# Side-chain changes in a minibinder against a Fido domain-containing protein

A binder for this site on a gammaproteobacterial Fido domain-containing protein faced a mixed chemical problem: covering nonpolar side chains on helices and loops while accommodating the charged groups and exposed backbone among them.

Target sequence: MTELVRRNMMAGYRMVDDALASGLDPFEVGHSQWLLELNTCVLCGQDLERRSEFSMHIASTERHFYEQDGAGIGGLMEWLAHHREEKVWFRAAGVYVYILSRPQLFLEGNHRTGSLIMSYLLAREGQPPFVLSVDNAKAYFDPSTLVKDSRKHSLGMLFTMPKVKKRLARLLKGNGGPEYLVPAA

Starting 67-residue minibinder: MYFNLSDLDGETRDAFAEALVAQAKIAKEELGDPLSDETLKEIAEQVKKSRTFAEAAEGIFDILEKQ

Structure prediction before any mutation:
């Protein structure tokens, strides 16, 4: 992991800490801008000069995020609403699969941003956050490469992604610890 | 408010650290690069002393980069 990528990821983890402390739920209506800011943070960090240089990319990402036909943030919120009764590891895994499958939620940084979103979801329910470097995340989620090649609502998504989701959920849960590490909010 | 890592009592912090260590162990085993018991202990100690998720993550990345 390059020093720039590492620095930007640390800024992303600080955003997760802040959201957990304040009780922010980015999947409530009116709060999804936090997800876009997390993606900008992953790509640019807190560097105002770099953000200015990338302003057009940031604007294009926002349009992509909101304006994807049935597949952007609206689709993710709908997916979460239909899966709210699943255990947190399965919901986090499903969110990751949604973010990476085509069309991806963001224009760039979907692996890194998706890892931070999984960490947020896990941590807010008192589970250990997901901590991997970008390089480890790609190798660790070999099925995530298949997800990137799969289109939402395709036959590949129907038959392959339930297995990918289950494997990812088991890895997020791990073999350790009591099921209830911290009382849920 | 959901929680702050710094608010966990000692027994709960120990359990949280052990759960995160278990996750990291499985992750590295899946990559074919298993962690030593010494490295797993270092990760646990890092989590126990961290006040925020970002502090924990930074320390864990440092430990893993040494591998």
């Amino acid at each position: 992991m390059t020093e720039l990528v590492r620095r930007n990821m640390m800024a992303g983890y600080r955003m997760v800490d802040d959201a957990l402390a304040s009780g922010l739920d980015p999947f409530e209506v009116g709060h999804s801008q936090w997800l876009l800011e997390l993606n900008t943070c992953v790509l640019c960090g807190q560097d105002l000069e770099r953000r200015s240089e990338f302003s057009m990319h940031i604007a294009s990402t926002e349009r992509h995020f909101y304006e994807q036909d049935g597949a952007g943030i609206g689709g993710l919120m709908e997916w979460l609403a239909h899966h709210r009764e699943e255990k947190v590891w399965f919901r986090a895994a499903g969110v990751y699969v949604y973010i990476l499958s085509r069309p991806q939620l963001f224009l760039e940084g979907n692996h890194r941003t998706g890892s931070l979103i999984m960490s947020y979801l896990l941590a807010r329910e008192g589970q250990p956050p997901f901590v991997l470097s970008v390089d480890n995340a790609k190798a660790y989620f070999d099925p995530s490469t298949l997800v990137k090649d799969s289109r939402k609502h395709s036959l590949g998504m129907l038959f392959t992604m339930p297995k990918v989701k289950k494997r990812l959920a088991r890895l997020l849960k791990g073999n350790g610890g009591p099921e209830y590490l911290v009382p849920a909010a | 408010m959901y929680f702050n890592l710094s608010d966990l009592d000692g027994e709960t912090r120990d359990a949280f650290a052990e759960a995160l260590v278990a996750q990291a162990k499985i992750a590295k085993e899946e990559l074919g690069d298993p962690l030593s018991d010494e490295t797993l202990k270092e990760i646990a100690e890092q989590v126990k002393k961290s006040r925020t998720f970002a502090e924990a993550a930074e320390g864990i990345f440092d430990i893993l980069e040494k591998q």

All structures and binding outcomes here were computational predictions, not measurements. Each mutant was made from, and compared with, the incumbent, meaning the best design up to that point.

## 1. E30D

Binder E30, in helix 1, lay against target Y140 and formed a salt bridge with target R167. Shortening it to aspartate was predicted to be severely damaging. The mutant could not be placed reliably on the target, so poorer reach toward the arginine remained only a possible explanation.

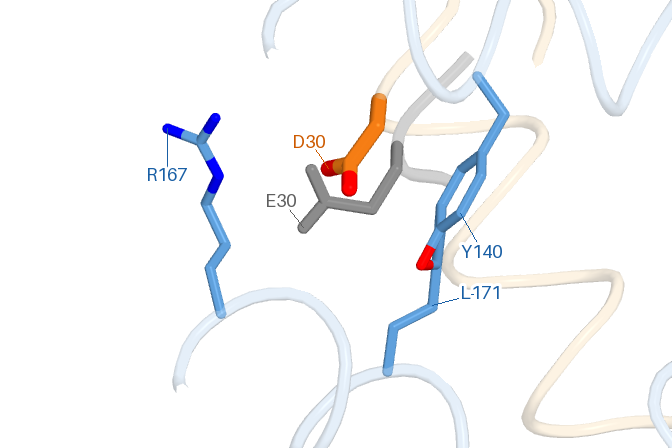
E30D with target Y140, R167 and L171; close-ups show the old side chain in gray, the new one in orange and target residues in blue. Here and below, any dashes link polar atoms that lie close in one sampled model; the description keeps to bonds found in a majority of the models.

## 2. I26A

Alanine replaced binder I26, a helix 1 residue resting on target G174 and N175. The mutation was predicted to be advantageous and was carried forward. A26 only grazed target L171, and binder L20 lost its packing against target P129. Removing bulk may have let the helix sit more comfortably beside the target loop.

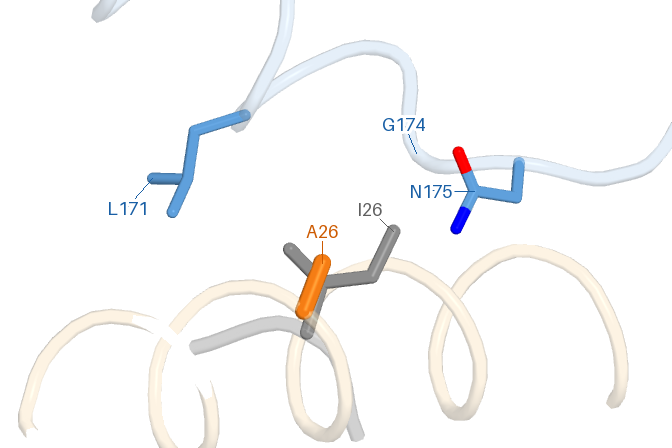
I26A with target L171, G174 and N175.

## 3. I60V

Binder I60, in helix 3, contacted target V131. Trimming it to valine was predicted to be highly damaging. V60 still met V131, but binder F3 and T52 lost contact with target G126 and D17, respectively. The extra carbon of isoleucine perhaps helped set how the whole binder was seated.

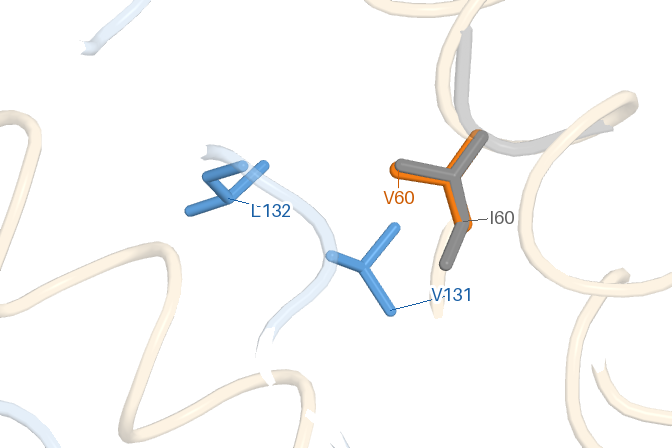
I60V with target V131 and L132.

## 4. E30D

Aspartate again replaced binder E30, the partner of target Y140 and R167, now with I26A present. The mutation was predicted to be damaging. D30 kept both interactions, and binder A15 gained contact with target P178, so the contacts did not explain the decline. The shorter side chain may have formed its salt bridge with poorer geometry.

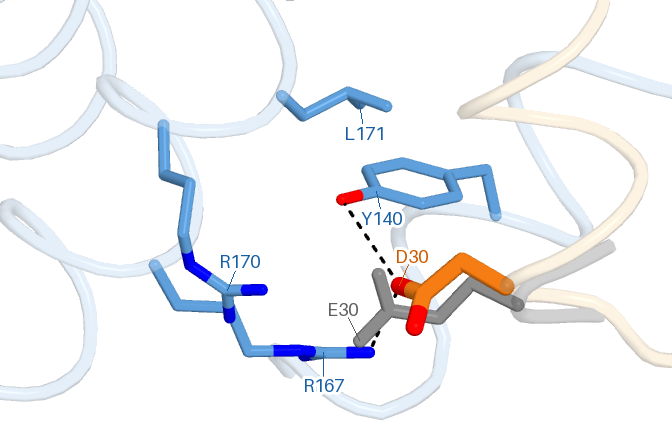
E30D with target Y140, R167, R170 and L171.

## 5. D62L

Binder D62, in helix 3, formed a salt bridge with target R6. Leucine in its place was predicted to be severely damaging. No dependable model of the complex emerged, plausibly because a hydrocarbon side chain offered the arginine neither a charge nor a hydrogen-bond acceptor.

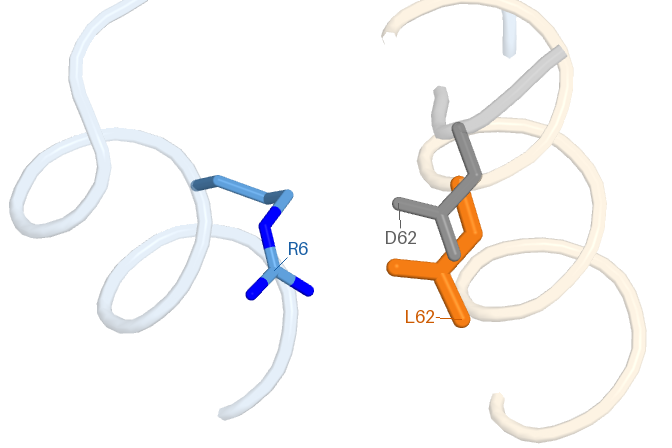
D62L with target R6.

## 6. F61I

Isoleucine replaced binder F61, whose ring extended from helix 3 to target M1, M10, Y13 and S133. This exchange was predicted to be strongly damaging. I61 packed only against target V131, and losses elsewhere included the hydrogen bond from binder Q23 to the backbone of target L172. A compact, branched side chain probably could not span the patch that the ring had covered.

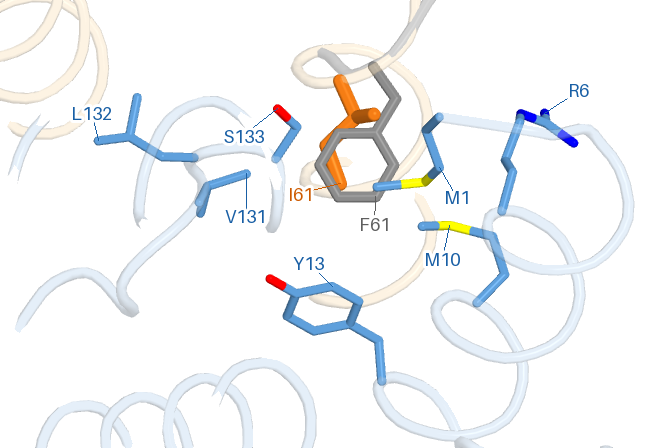
F61I with target M1, R6, M10, Y13, V131, L132 and S133.

## 7. D62I

Binder D62, paired with target R6, was changed to isoleucine. The prediction was that this would be highly damaging, and the binding arrangement was left uncertain. As with leucine, the likely cost was depriving the arginine of a polar partner.

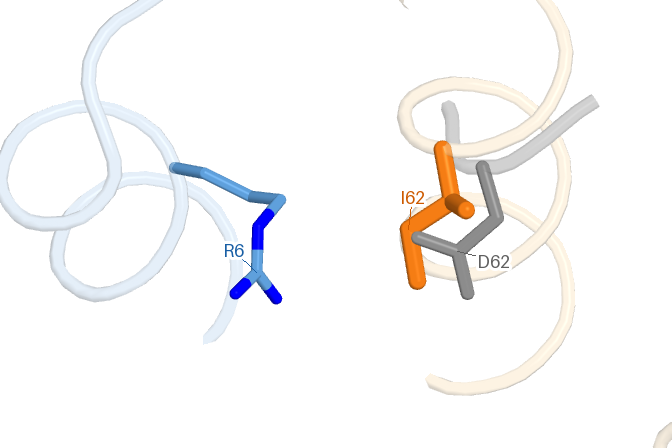
D62I with target R6.

## 8. E65F

Binder E65, late in helix 3, only brushed target M1 and R6. Phenylalanine here was predicted to be severely damaging, even though the ring found new contacts with target S133 and D135. These polar residues probably gave an aromatic group little reward, and removing a negative charge near R6 may have added to the cost.

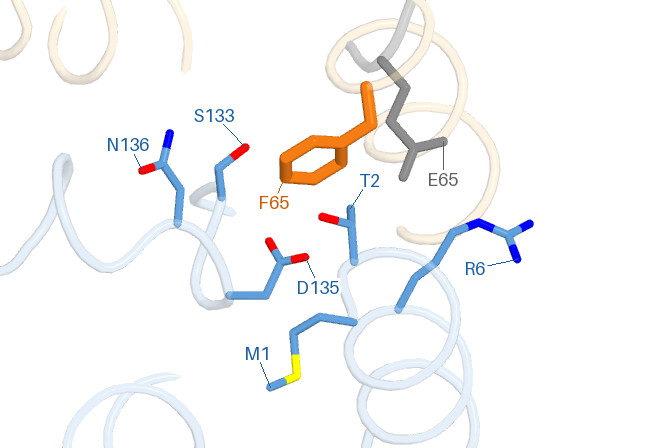
E65F with target M1, T2, R6, S133, D135 and N136.

## 9. M1S

Serine replaced binder M1, which made glancing contact with target L20, G23 and A185 from the N-terminal loop. Predicted to be advantageous, the mutation joined I26A in the incumbent. S1 lightly touched the same residues plus target A21 and S22, while binder F3 gained packing against target L20 and binder F61 against target V134. A small terminal residue may have let its neighbors settle closer.

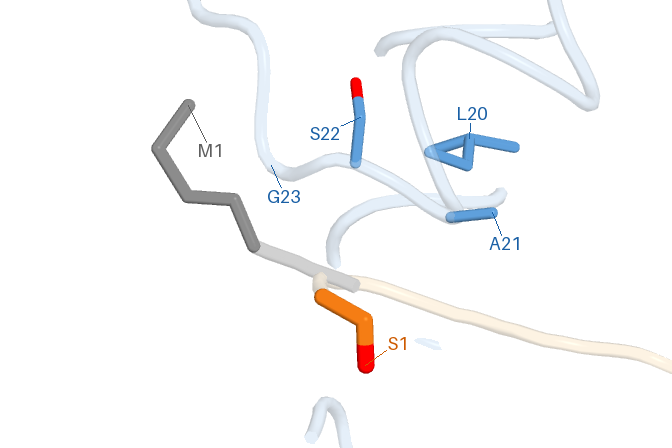
M1S with target L20, A21, S22 and G23, the old binder laid onto the new pose.

## 10. S1D

Binder S1, which skimmed target L20 through G23 and A185, was mutated to aspartate. This was predicted to be strongly damaging. Without a trustworthy pose the cause was unclear, although a larger, charged group might have been hard to accommodate against this stretch of the target.

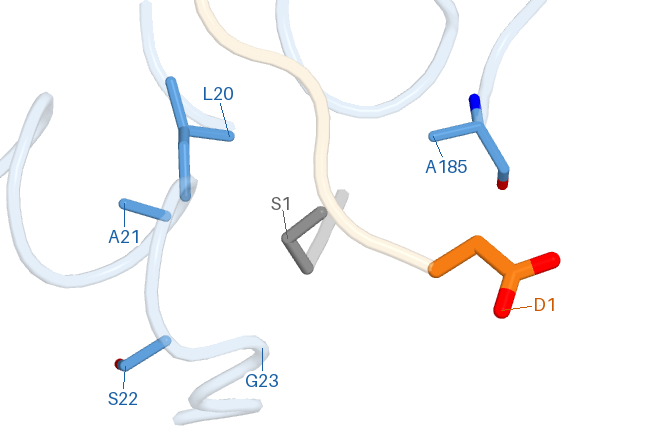
S1D with target L20, A21, S22, G23 and A185, the mutant laid onto the earlier design's pose.

## 11. L31E

Binder L31, in helix 1, nestled against target A139 and Y140. Introducing glutamate was predicted to be severely damaging and left no reliable bound arrangement. The mutation presumably exchanged hydrophobic packing for the cost of stripping water from a carboxylate.

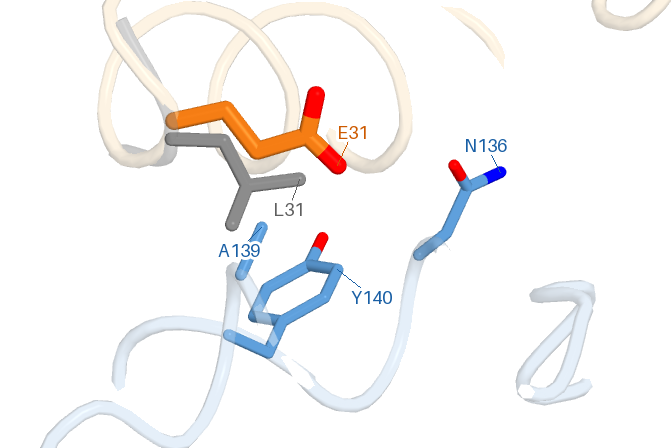
L31E with target N136, A139 and Y140.

## 12. S1N

Asparagine replaced binder S1, in light contact with target L20 through G23 and A185. It was predicted to be highly damaging. N1 leaned on target A185, binder F3 lost target L20, and binder F61 shifted from target V134 to L132 and S133. Since both asparagine and aspartate fared poorly, size seemed a better explanation than charge alone.

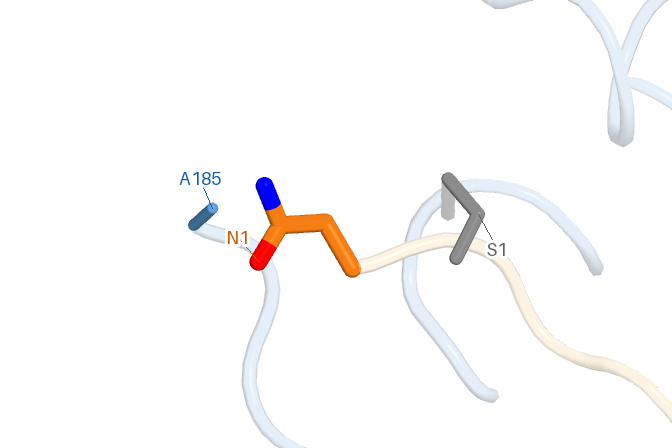
S1N with target A185, the old binder laid onto the new pose.

## 13. A54G

Binder A54, early in helix 3, sat against target Y13 and R14, and its backbone hydrogen-bonded to target D17. Removal of its methyl group was predicted to be severely damaging. The complex could not be modelled with confidence. Glycine likely both sacrificed packing and loosened the helical turn presented to D17.

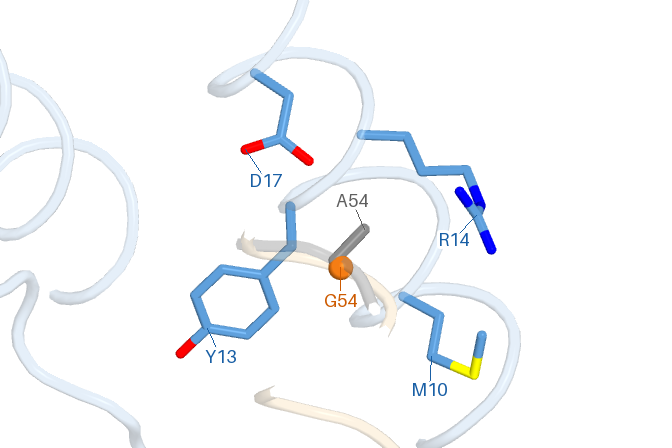
A54G with target M10, Y13, R14 and D17.

## 14. K28A

Binder K28, in helix 1, made only marginal contact with target N136. Truncation to alanine was predicted to be strongly damaging. A28 grazed target L132, and binder F3 lost contact with target G126. These small changes did not account for so large an effect.

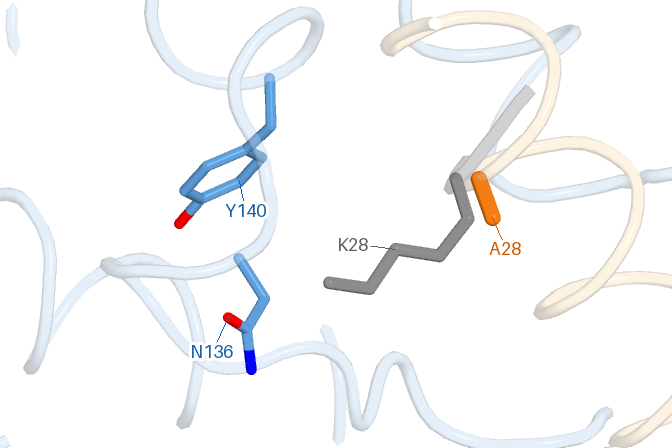
K28A with target N136 and Y140.

## 15. F53I

Isoleucine replaced binder F53, which began helix 3, contacted target L20, A123 and P129, and made a backbone hydrogen bond to target D17. The mutation was predicted to be advantageous, and this mutant became the incumbent. I53 kept the hydrogen bond and the P129 contact, trading the other two for packing against target Y13 and D17. Binder F61 also exchanged target V134 for L132. The branched side chain may have fitted more snugly against the target helix bearing Y13.

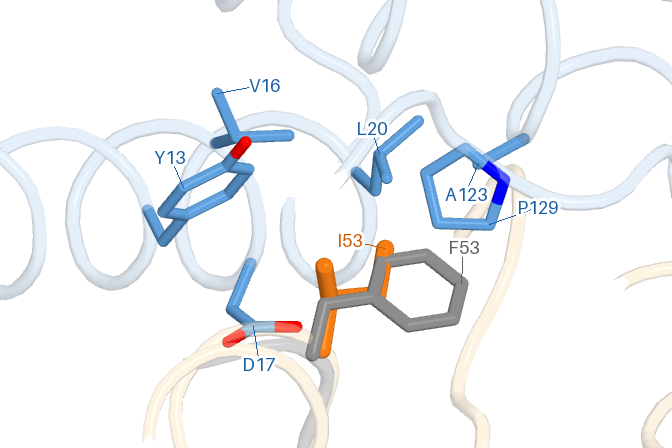
F53I with target Y13, V16, D17, L20, A123 and P129.

## 16. A57I

Binder A57, in helix 3, touched target Y13 and V131. Enlarging it to isoleucine was predicted to be highly damaging. I57 additionally reached target M10, and binder Q23 and F61 gained contacts, but binder Y2 lost its packing against target G23 and its hydrogen bonds to target L20 and R124. The added bulk probably shifted the binder at the expense of its N-terminal loop.

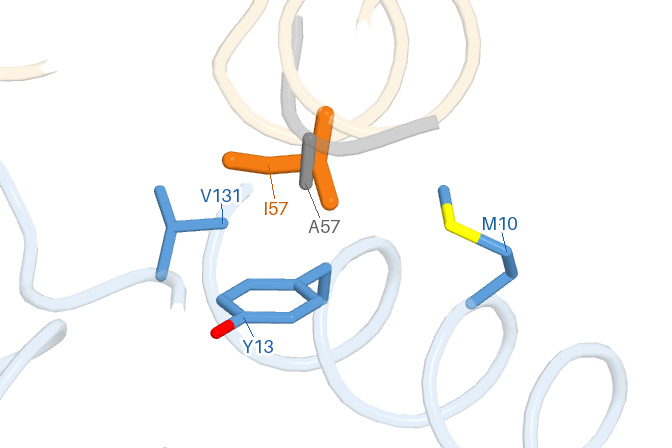
A57I with target M10, Y13 and V131.

## 17. D62N

Binder D62, the salt-bridge partner of target R6, was replaced by its neutral counterpart, asparagine. This was predicted to be tolerated, with essentially no change, and the incumbent was retained. N62 hydrogen-bonded to R6. Alongside the leucine and isoleucine mutants, this suggested that the position needed a polar partner for the arginine but not necessarily a charge.

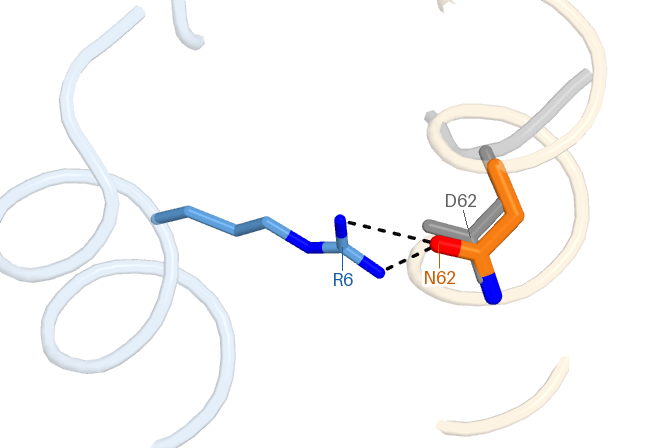
D62N with target R6.

## The best design and the target's preferences

The best design carried M1S/I26A/F53I. Its interface was modelled confidently, and its predicted binding was far better than that of the start.

Final sequence: SYFNLSDLDGETRDAFAEALVAQAKAAKEELGDPLSDETLKEIAEQVKKSRTIAEAAEGIFDILEKQ

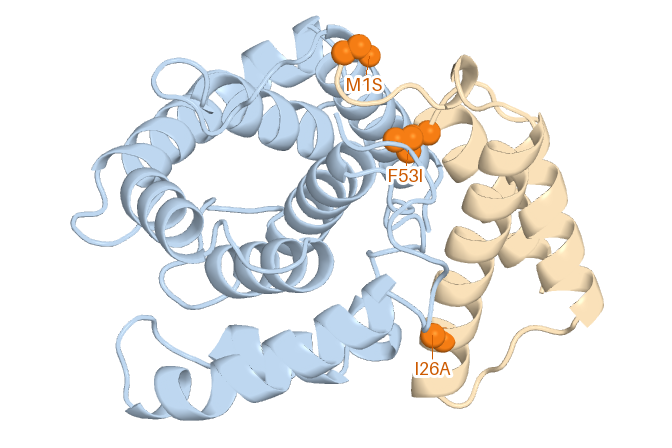
The final complex, with the target in pale blue, the binder in pale orange and the side chains of M1S/I26A/F53I as orange spheres.

The predictions favored closely sized nonpolar side chains along binder helix 3, facing target Y13, V131 and their neighbors: isoleucine at 53 and 60, alanine at 54 and 57, and an aromatic ring at 61. Position 62 suited a hydrogen-bond acceptor for target R6, either aspartate or asparagine. In helix 1 they favored a small residue at 26, glutamate at 30 for target R167, and leucine at 31 against target A139 and Y140. Serine was preferred at the binder's N terminus.

Binder Y2, F3, F16, L20, Q23 and E58 also carried the modelled interface, supplying nonpolar packing, hydrogen bonds to the target backbone and a salt bridge to target R6, but none was mutated.

The predictions argued against trimming binder positions 30, 54, 60 or 61, enlarging 57 or the serine at 1, putting an acid at 31, or placing hydrophobic groups at 62 or 65. They also favored keeping binder K28 despite its slight contact, a sign that peripheral residues were not necessarily free to change.